Q: The target is the flagellar protein FliT: MIDFRIEALNIQKEFIILIDKEDFTGIEELIKKRKEFYISYSEHNSKELKEFLNSKEYRDSEIKVNLAFNLLKENVKNEIDRLKASRNASRQYQNNIAHRNGFINKKI

The starting minibinder is: MNEEEKKLVKRLAKAFLIFIKQEILNEFISGKANPEEYPKQIPKIKKKAIKELIKQLDDDFIKPMKKYLKELEEE

In silico complex, binder last:
Amino acid sequence: MIDFRIEALNIQKEFIILIDKEDFTGIEELIKKRKEFYISYSEHNSKELKEFLNSKEYRDSEIKVNLAFNLLKENVKNEIDRLKASRNASRQYQNNIAHRNGFINKKI
Amino acid sequence: MNEEEKKLVKRLAKAFLIFIKQEILNEFISGKANPEEYPKQIPKIKKKAIKELIKQLDDDFIKPMKKYLKELEEE
Repeated sequence: MIDFRIEALNIQKEFIILIDKEDFTGIEELIKKRKEFYISYSEHNSKELKEFLNSKEYRDSEIKVNLAFNLLKENVKNEIDRLKASRNASRQYQNNIAHRNGFINKKI
Repeated sequence: MNEEEKKLVKRLAKAFLIFIKQEILNEFISGKANPEEYPKQIPKIKKKAIKELIKQLDDDFIKPMKKYLKELEEE
């Protein structure tokens, strides 16, 4: 149906908006609505669903949603990695000072 | 761990949980569109993908979170 494709693509645009806002509650609600939407459509329309999922419009929308998720994940992961790197650098510096003093003292 | 660090770890956990939920939904939708292509393989593909995502979340986020919680419980 024509309305199915428009609604499916609007859901994808809504995901991008919610991901950019980091609205996790809204994203969870939209995931539930998306599941119900595809269950309702797929019962009698699996060939049309397959054709839509292979369409350029849907694939482009998936690329955009996946990019938004990847950027969110990478931004947060990078913040964690910076925190871990800062702690590891502090520990390595302290350990290197202790090992250098011990190595110098043991060096004959 | 200070309040900023706790919020960052929680934010990361939420981002991965949302990503995992979306990946599972995408596998479900694909199965609805291709019932003959995936009838026997869908559980195996989903199980493998879920295991890989859980492993990444466990190694990079959950284990460090649990370590920080233990440090807080000691004082």

A: All structures and binding effects here are computed, not measured, and may be mistaken.

Q: What comes of changing the binder's I to P at position 29 and N to G at position 34?

A: Predicted binding is weaker. Originally, I29 in helix 1 rests against target Y38 and L53, and loop residue N34 against target K50. The variant cannot be placed reliably. Proline may disturb the helix, but neither substitution is tested alone.

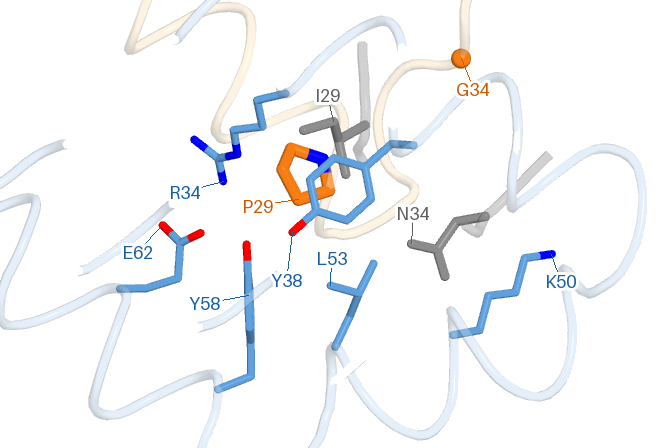
Binder positions 29 (I to P) and 34 (N to G), old side chains gray and new orange, with target Y38, K50 and L53 in blue. Each close-up shows one of several predicted models, with close polar atoms joined by dashes; the discussion ignores those that don't recur across predictions.

Q: And Q to Y at position 22?

A: Predicted binding is much stronger, making this the current lead. In helix 1, Q22 touches target F15 and F69. Tyrosine keeps those, adds target R34, E62 and V65, and hydrogen-bonds to target Q12 and E62. A ring tipped with a hydroxyl seems to suit this partly greasy, partly polar site.

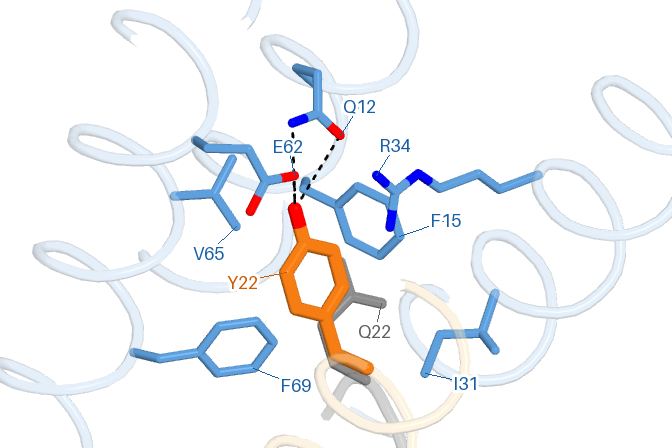
Q to Y at position 22, with target Q12, F15, E62 and F69.

Q: What about I to V at position 18 with Y to Q at position 22?

A: The pair weakens predicted binding. Glutamine gives up the tyrosine's hydrogen bonds, the shorter V18 no longer reaches target E28, and the binder shifts.

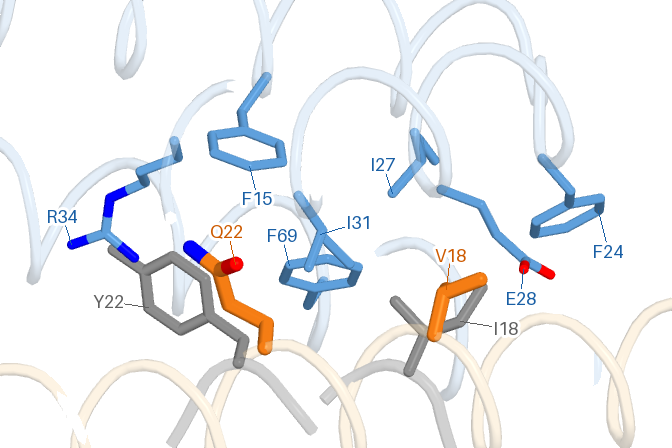
Positions 18 (I to V) and 22 (Y to Q), with target F15, F24 and E28.

Q: Take E to W at position 5, L to Y at 8, K to R at 14 and F to Y at 61.

A: Binding is predicted to be much weaker. In the current lead, E5 forms a salt bridge with target R87, L8 lies against target E79, I80 and L83, K14 meets target F24, and F61 meets target I80 and K84. With no dependable pose for the variant, the cause is unclear.

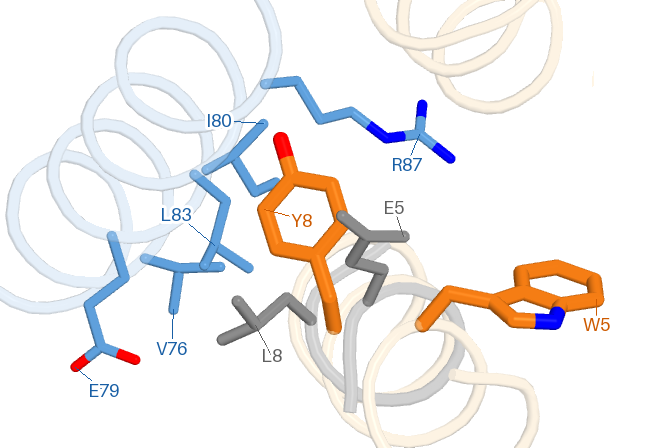
Positions 5 (E to W) and 8 (L to Y), overlaid on the earlier pose, with target I80, L83 and R87.

Q: How about K to Y at position 46, D to E at 60, L to F at 72 and E to L at 73?

A: Predicted binding is about the same, so the current lead stays. These positions in helices 2 and 3 start without lasting target contacts, and only E60 gains any, pairing with target R87.

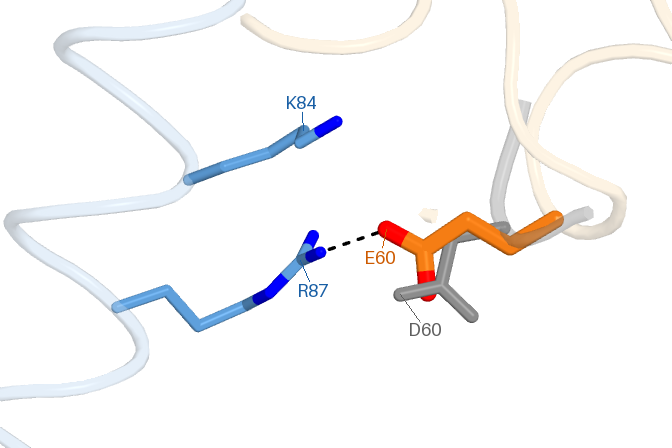
D to E at position 60, with target K84 and R87.

Q: What follows from M to H at position 1, L to F at 8 and S to K at 30?

A: Weaker predicted binding, in a different pose. Binder residue 8 leaves target E79 and I80, keeping L83 and adding R87. Binder residue 30 grazes target N66 instead of L53, while position 1 stays unengaged.

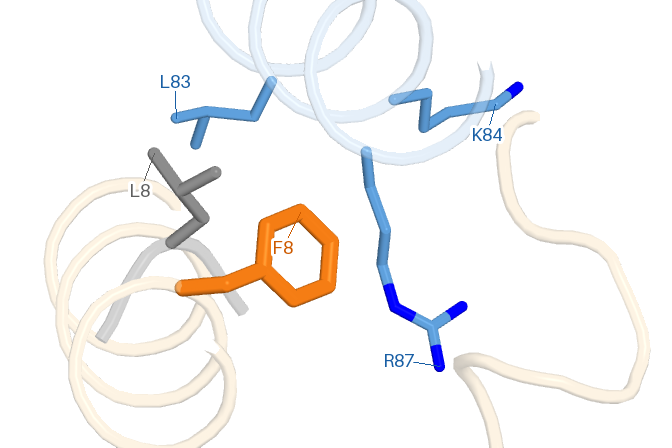
L to F at position 8, with target L83 and R87.

Q: And F to L at position 28, F to T at 61 and E to A at 74?

A: This trial strengthens predicted binding and becomes the current lead. In helix 3, T61 trades the ring's packing against target I80 and K84 for a hydrogen bond to K84. Binder Q56 gains a backbone hydrogen bond with target K77. Positions 28 and 74 have no steady contact either way, though the credit cannot be divided.

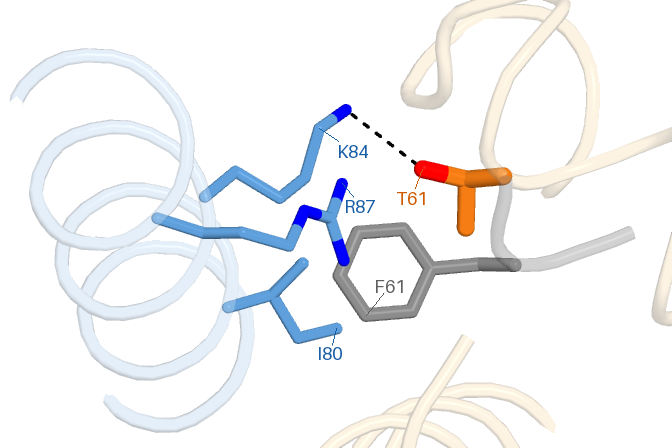
F to T at position 61, with target I80 and K84.

Q: What of L to Y at position 8, V to F at 9 and L to W at 57?

A: Modelled binding weakens. The binder sits differently: Y8 leaves target E79 and I80 and hydrogen-bonds to the L83 backbone, F9 meets target R87, and loop residue 57 moves from target K77 to I80 and K84. The rings may be too bulky for the earlier arrangement.

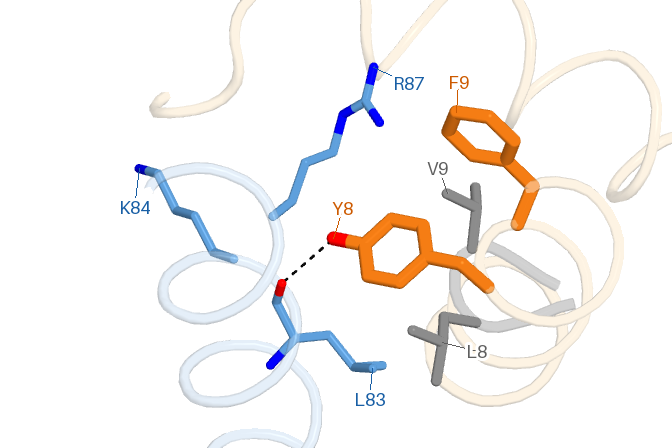
Positions 8 (L to Y) and 9 (V to F), with target L83 and R87.

Q: How does L to I at position 12 fare?

A: It gives weaker predicted binding. This helix 1 residue keeps target V76 and I80 but loses K73, and binder Q56 loses its hydrogen bond. Branching nearer the backbone probably fits less well.

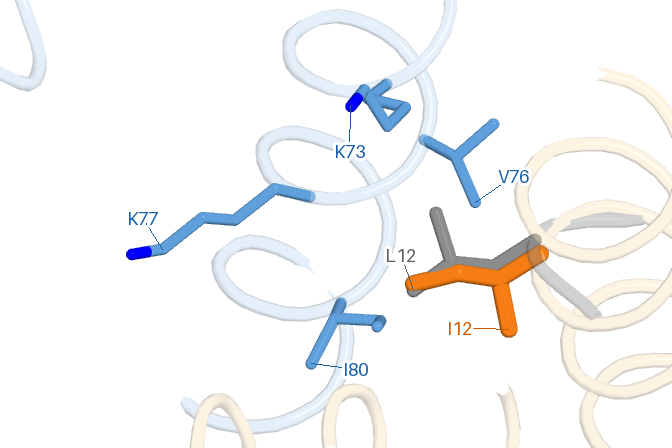
L to I at position 12, with target K73, V76 and I80.

Q: And K to N at position 32?

A: Predicted binding comes out weaker. Neither side chain in this loop steadily touches the target. Binder Q56 again loses its hydrogen bond, but no local contact explains the result.

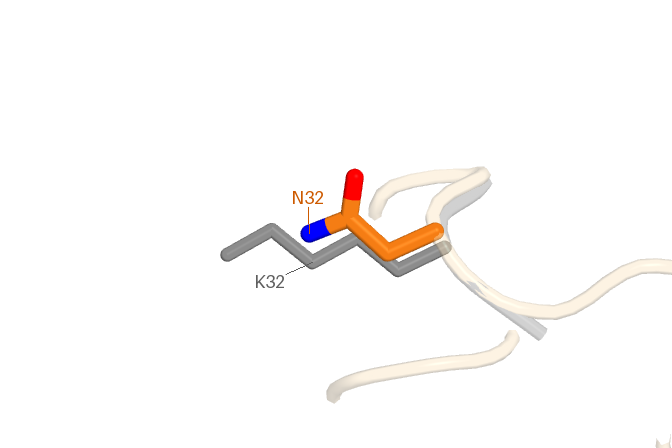
K to N at position 32, with no target residue nearby.

Q: Consider L to F at position 8, A to G at 15 and L to A at 25.

A: Weaker binding is predicted. F8 keeps leucine's partners and adds target V76. However, G15 loses target L72 and only brushes F24, while A25 loses target R34 and K35 and only brushes I31. Lost nonpolar packing is a plausible cause, and glycine may also loosen helix 1.

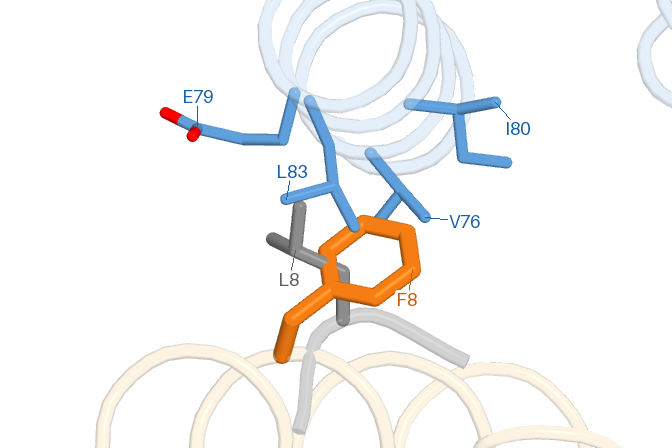
L to F at position 8, with target V76, E79, I80 and L83.

Q: What about F to V at position 19, Y to F at 22 and L to R at 25?

A: Predicted binding is far weaker. F22 still packs but lacks the hydroxyl for target Q12 and E62. R25 brings positive charge near target K35, and V19 swaps target N66 for K73 while keeping F69. Lost hydrogen bonds and repulsion could both contribute.

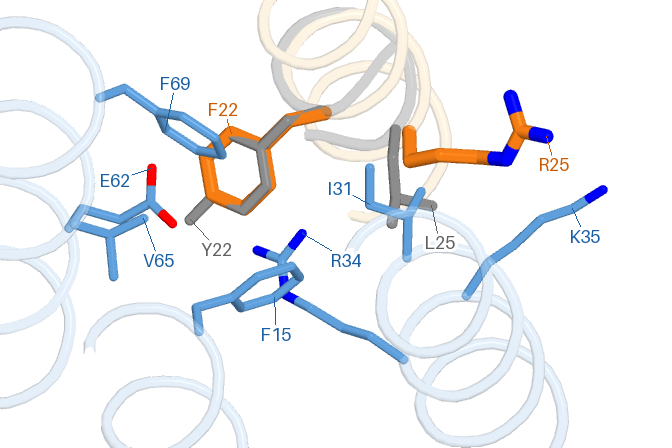
Positions 22 (Y to F) and 25 (L to R), with target F15, K35 and E62.

Q: And D to E at position 60 alone?

A: Predicted binding hardly changes, and the substitution is not kept. The longer side chain forms salt bridges with target R87 and R91, perhaps too exposed to water to add much.

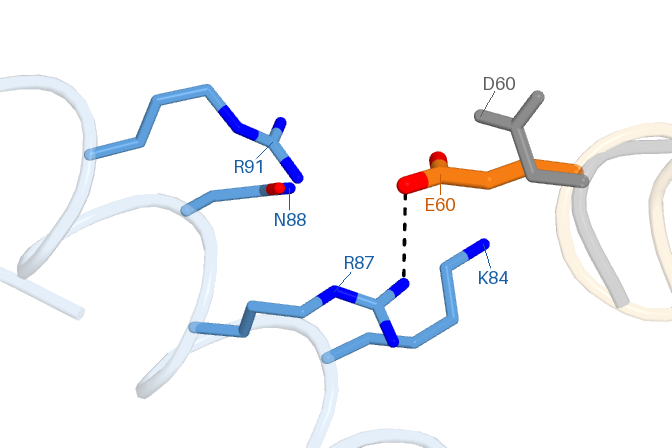
D to E at position 60, with target R87 and R91.

Q: What happens with K to H at position 14, Y to F at 38, Q to E at 56 and L to M at 69?

A: Predicted binding is stronger, and this becomes the current lead. H14 stays against target F24, F38 loses target K35, and position 69 remains unengaged. E56 loses target K77 and approaches the target's negative E74. None of that explains the gain, though new contacts elsewhere might: binder L28, L53 and D60 now meet target K35, K73 and K84, respectively.

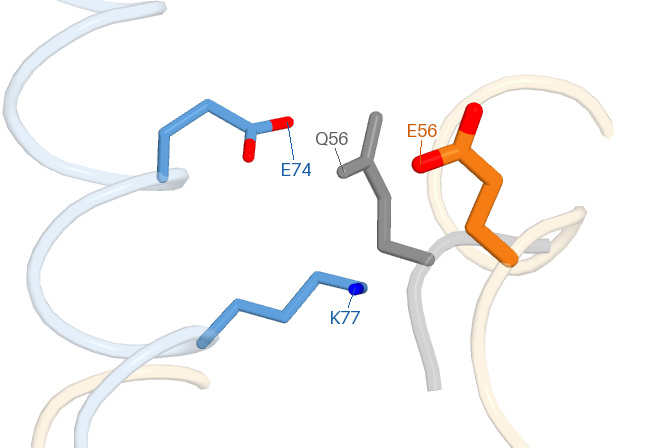
Q to E at position 56, with target E74 and K77.

Q: How about E to D at position 4 with F to L at 16?

A: Together they strengthen predicted binding and join the current lead. Both helix 1 side chains shrink, now merely skimming their partners, target L83 and K73 respectively. Binder E56 settles against target K77, but the contacts offer no clear explanation.

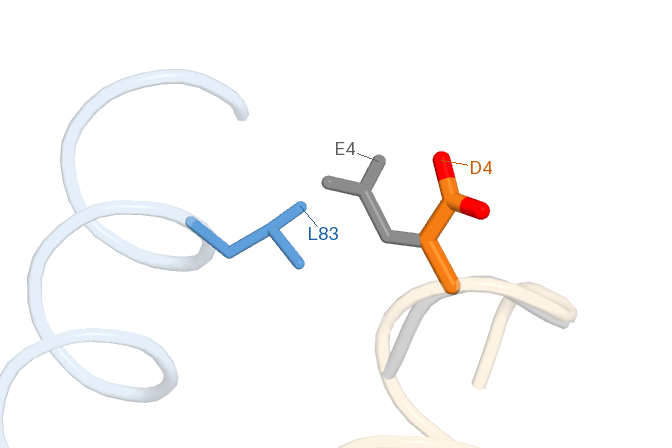
E to D at position 4, with target L83.

Q: And Y to L at position 22?

A: Expected binding is much weaker. Leucine touches only target F15 and I31, losing the hydrogen bonds and most of the ring's packing, so being hydrophobic is apparently not enough.

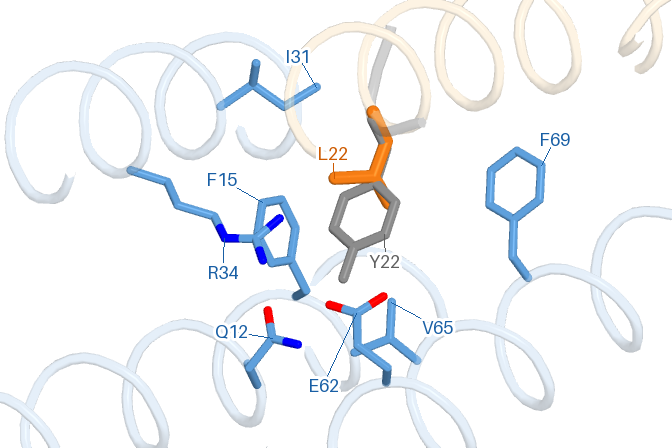
Y to L at position 22, with target Q12, F15, I31 and E62.

Q: What of E to K at position 5 with R to Y at 11?

A: This trial greatly weakens predicted binding. K5 loses target L83 and the salt bridge to R87. Y11 hydrogen-bonds to target E22 but cannot replace arginine's salt bridges to target E22 and E79, and the pose shifts. Matching charges probably matter here.

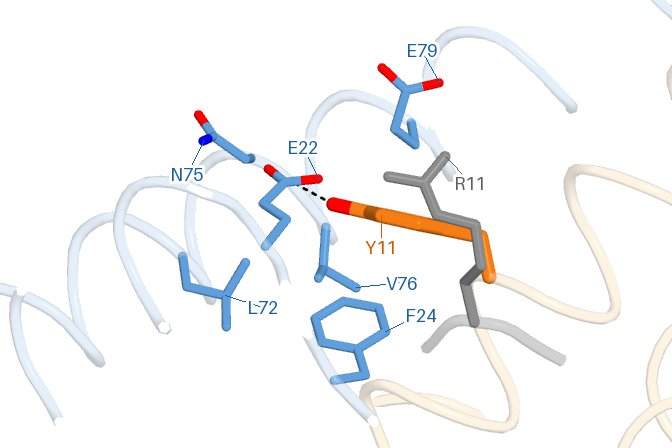
R to Y at position 11, with target E22, F24 and E79.

Q: And E to Q at position 56?

A: Predicted binding is essentially unchanged, so E56 stays. Either side chain lies against target K77, suggesting that charge matters little at this helix 2 position.

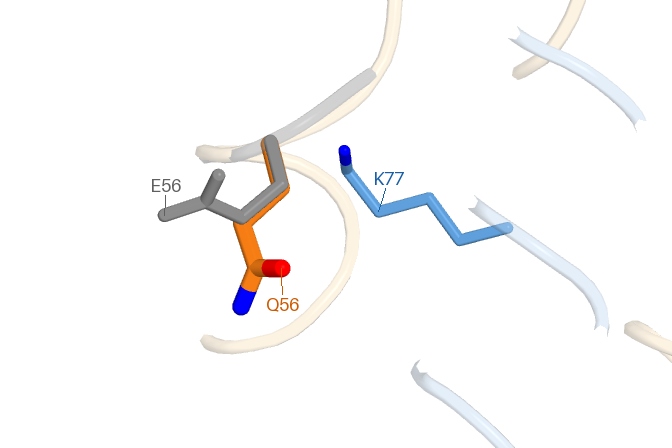
E to Q at position 56, with target K77.

Q: Which design is best overall?

A: The current lead, with much stronger predicted binding than the start. It carries the new residues D4, H14, L16, Y22, L28, F38, E56, T61, M69 and A74: MNEDEKKLVKRLAHALLIFIKYEILNELISGKANPEEFPKQIPKIKKKAIKELIKELDDDTIKPMKKYMKELEAE

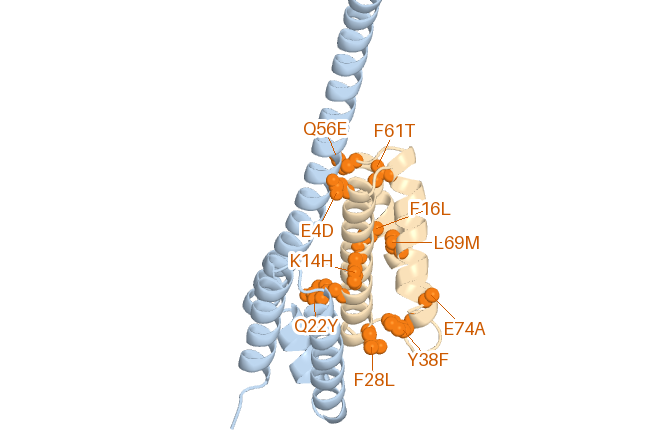
The final complex, target pale blue and binder pale orange, with substituted side chains as orange spheres.

Q: What does this target want from a binder?

A: The predictions favor an interface carried by helix 1. The clearest preference is tyrosine at position 22, packing against target F15 and F69 while hydrogen-bonding to Q12 and E62. Leucine is also favored over isoleucine at 12.

Grouped substitutions suggest, less firmly, keeping nonpolar L8, A15, I18 and L25, an acid at 5 facing target R87, and arginine at 11 facing target E22 and E79. Binder D58, D60 and T61 add polar contacts with target K84.

The predictions disfavor glutamine or leucine at 22, asparagine at 32, and combinations placing rings at 8, glycine at 15, positive charge at 5 or 25, or proline at 29. Extra salt bridges from glutamate at 60 bring no clear predicted gain.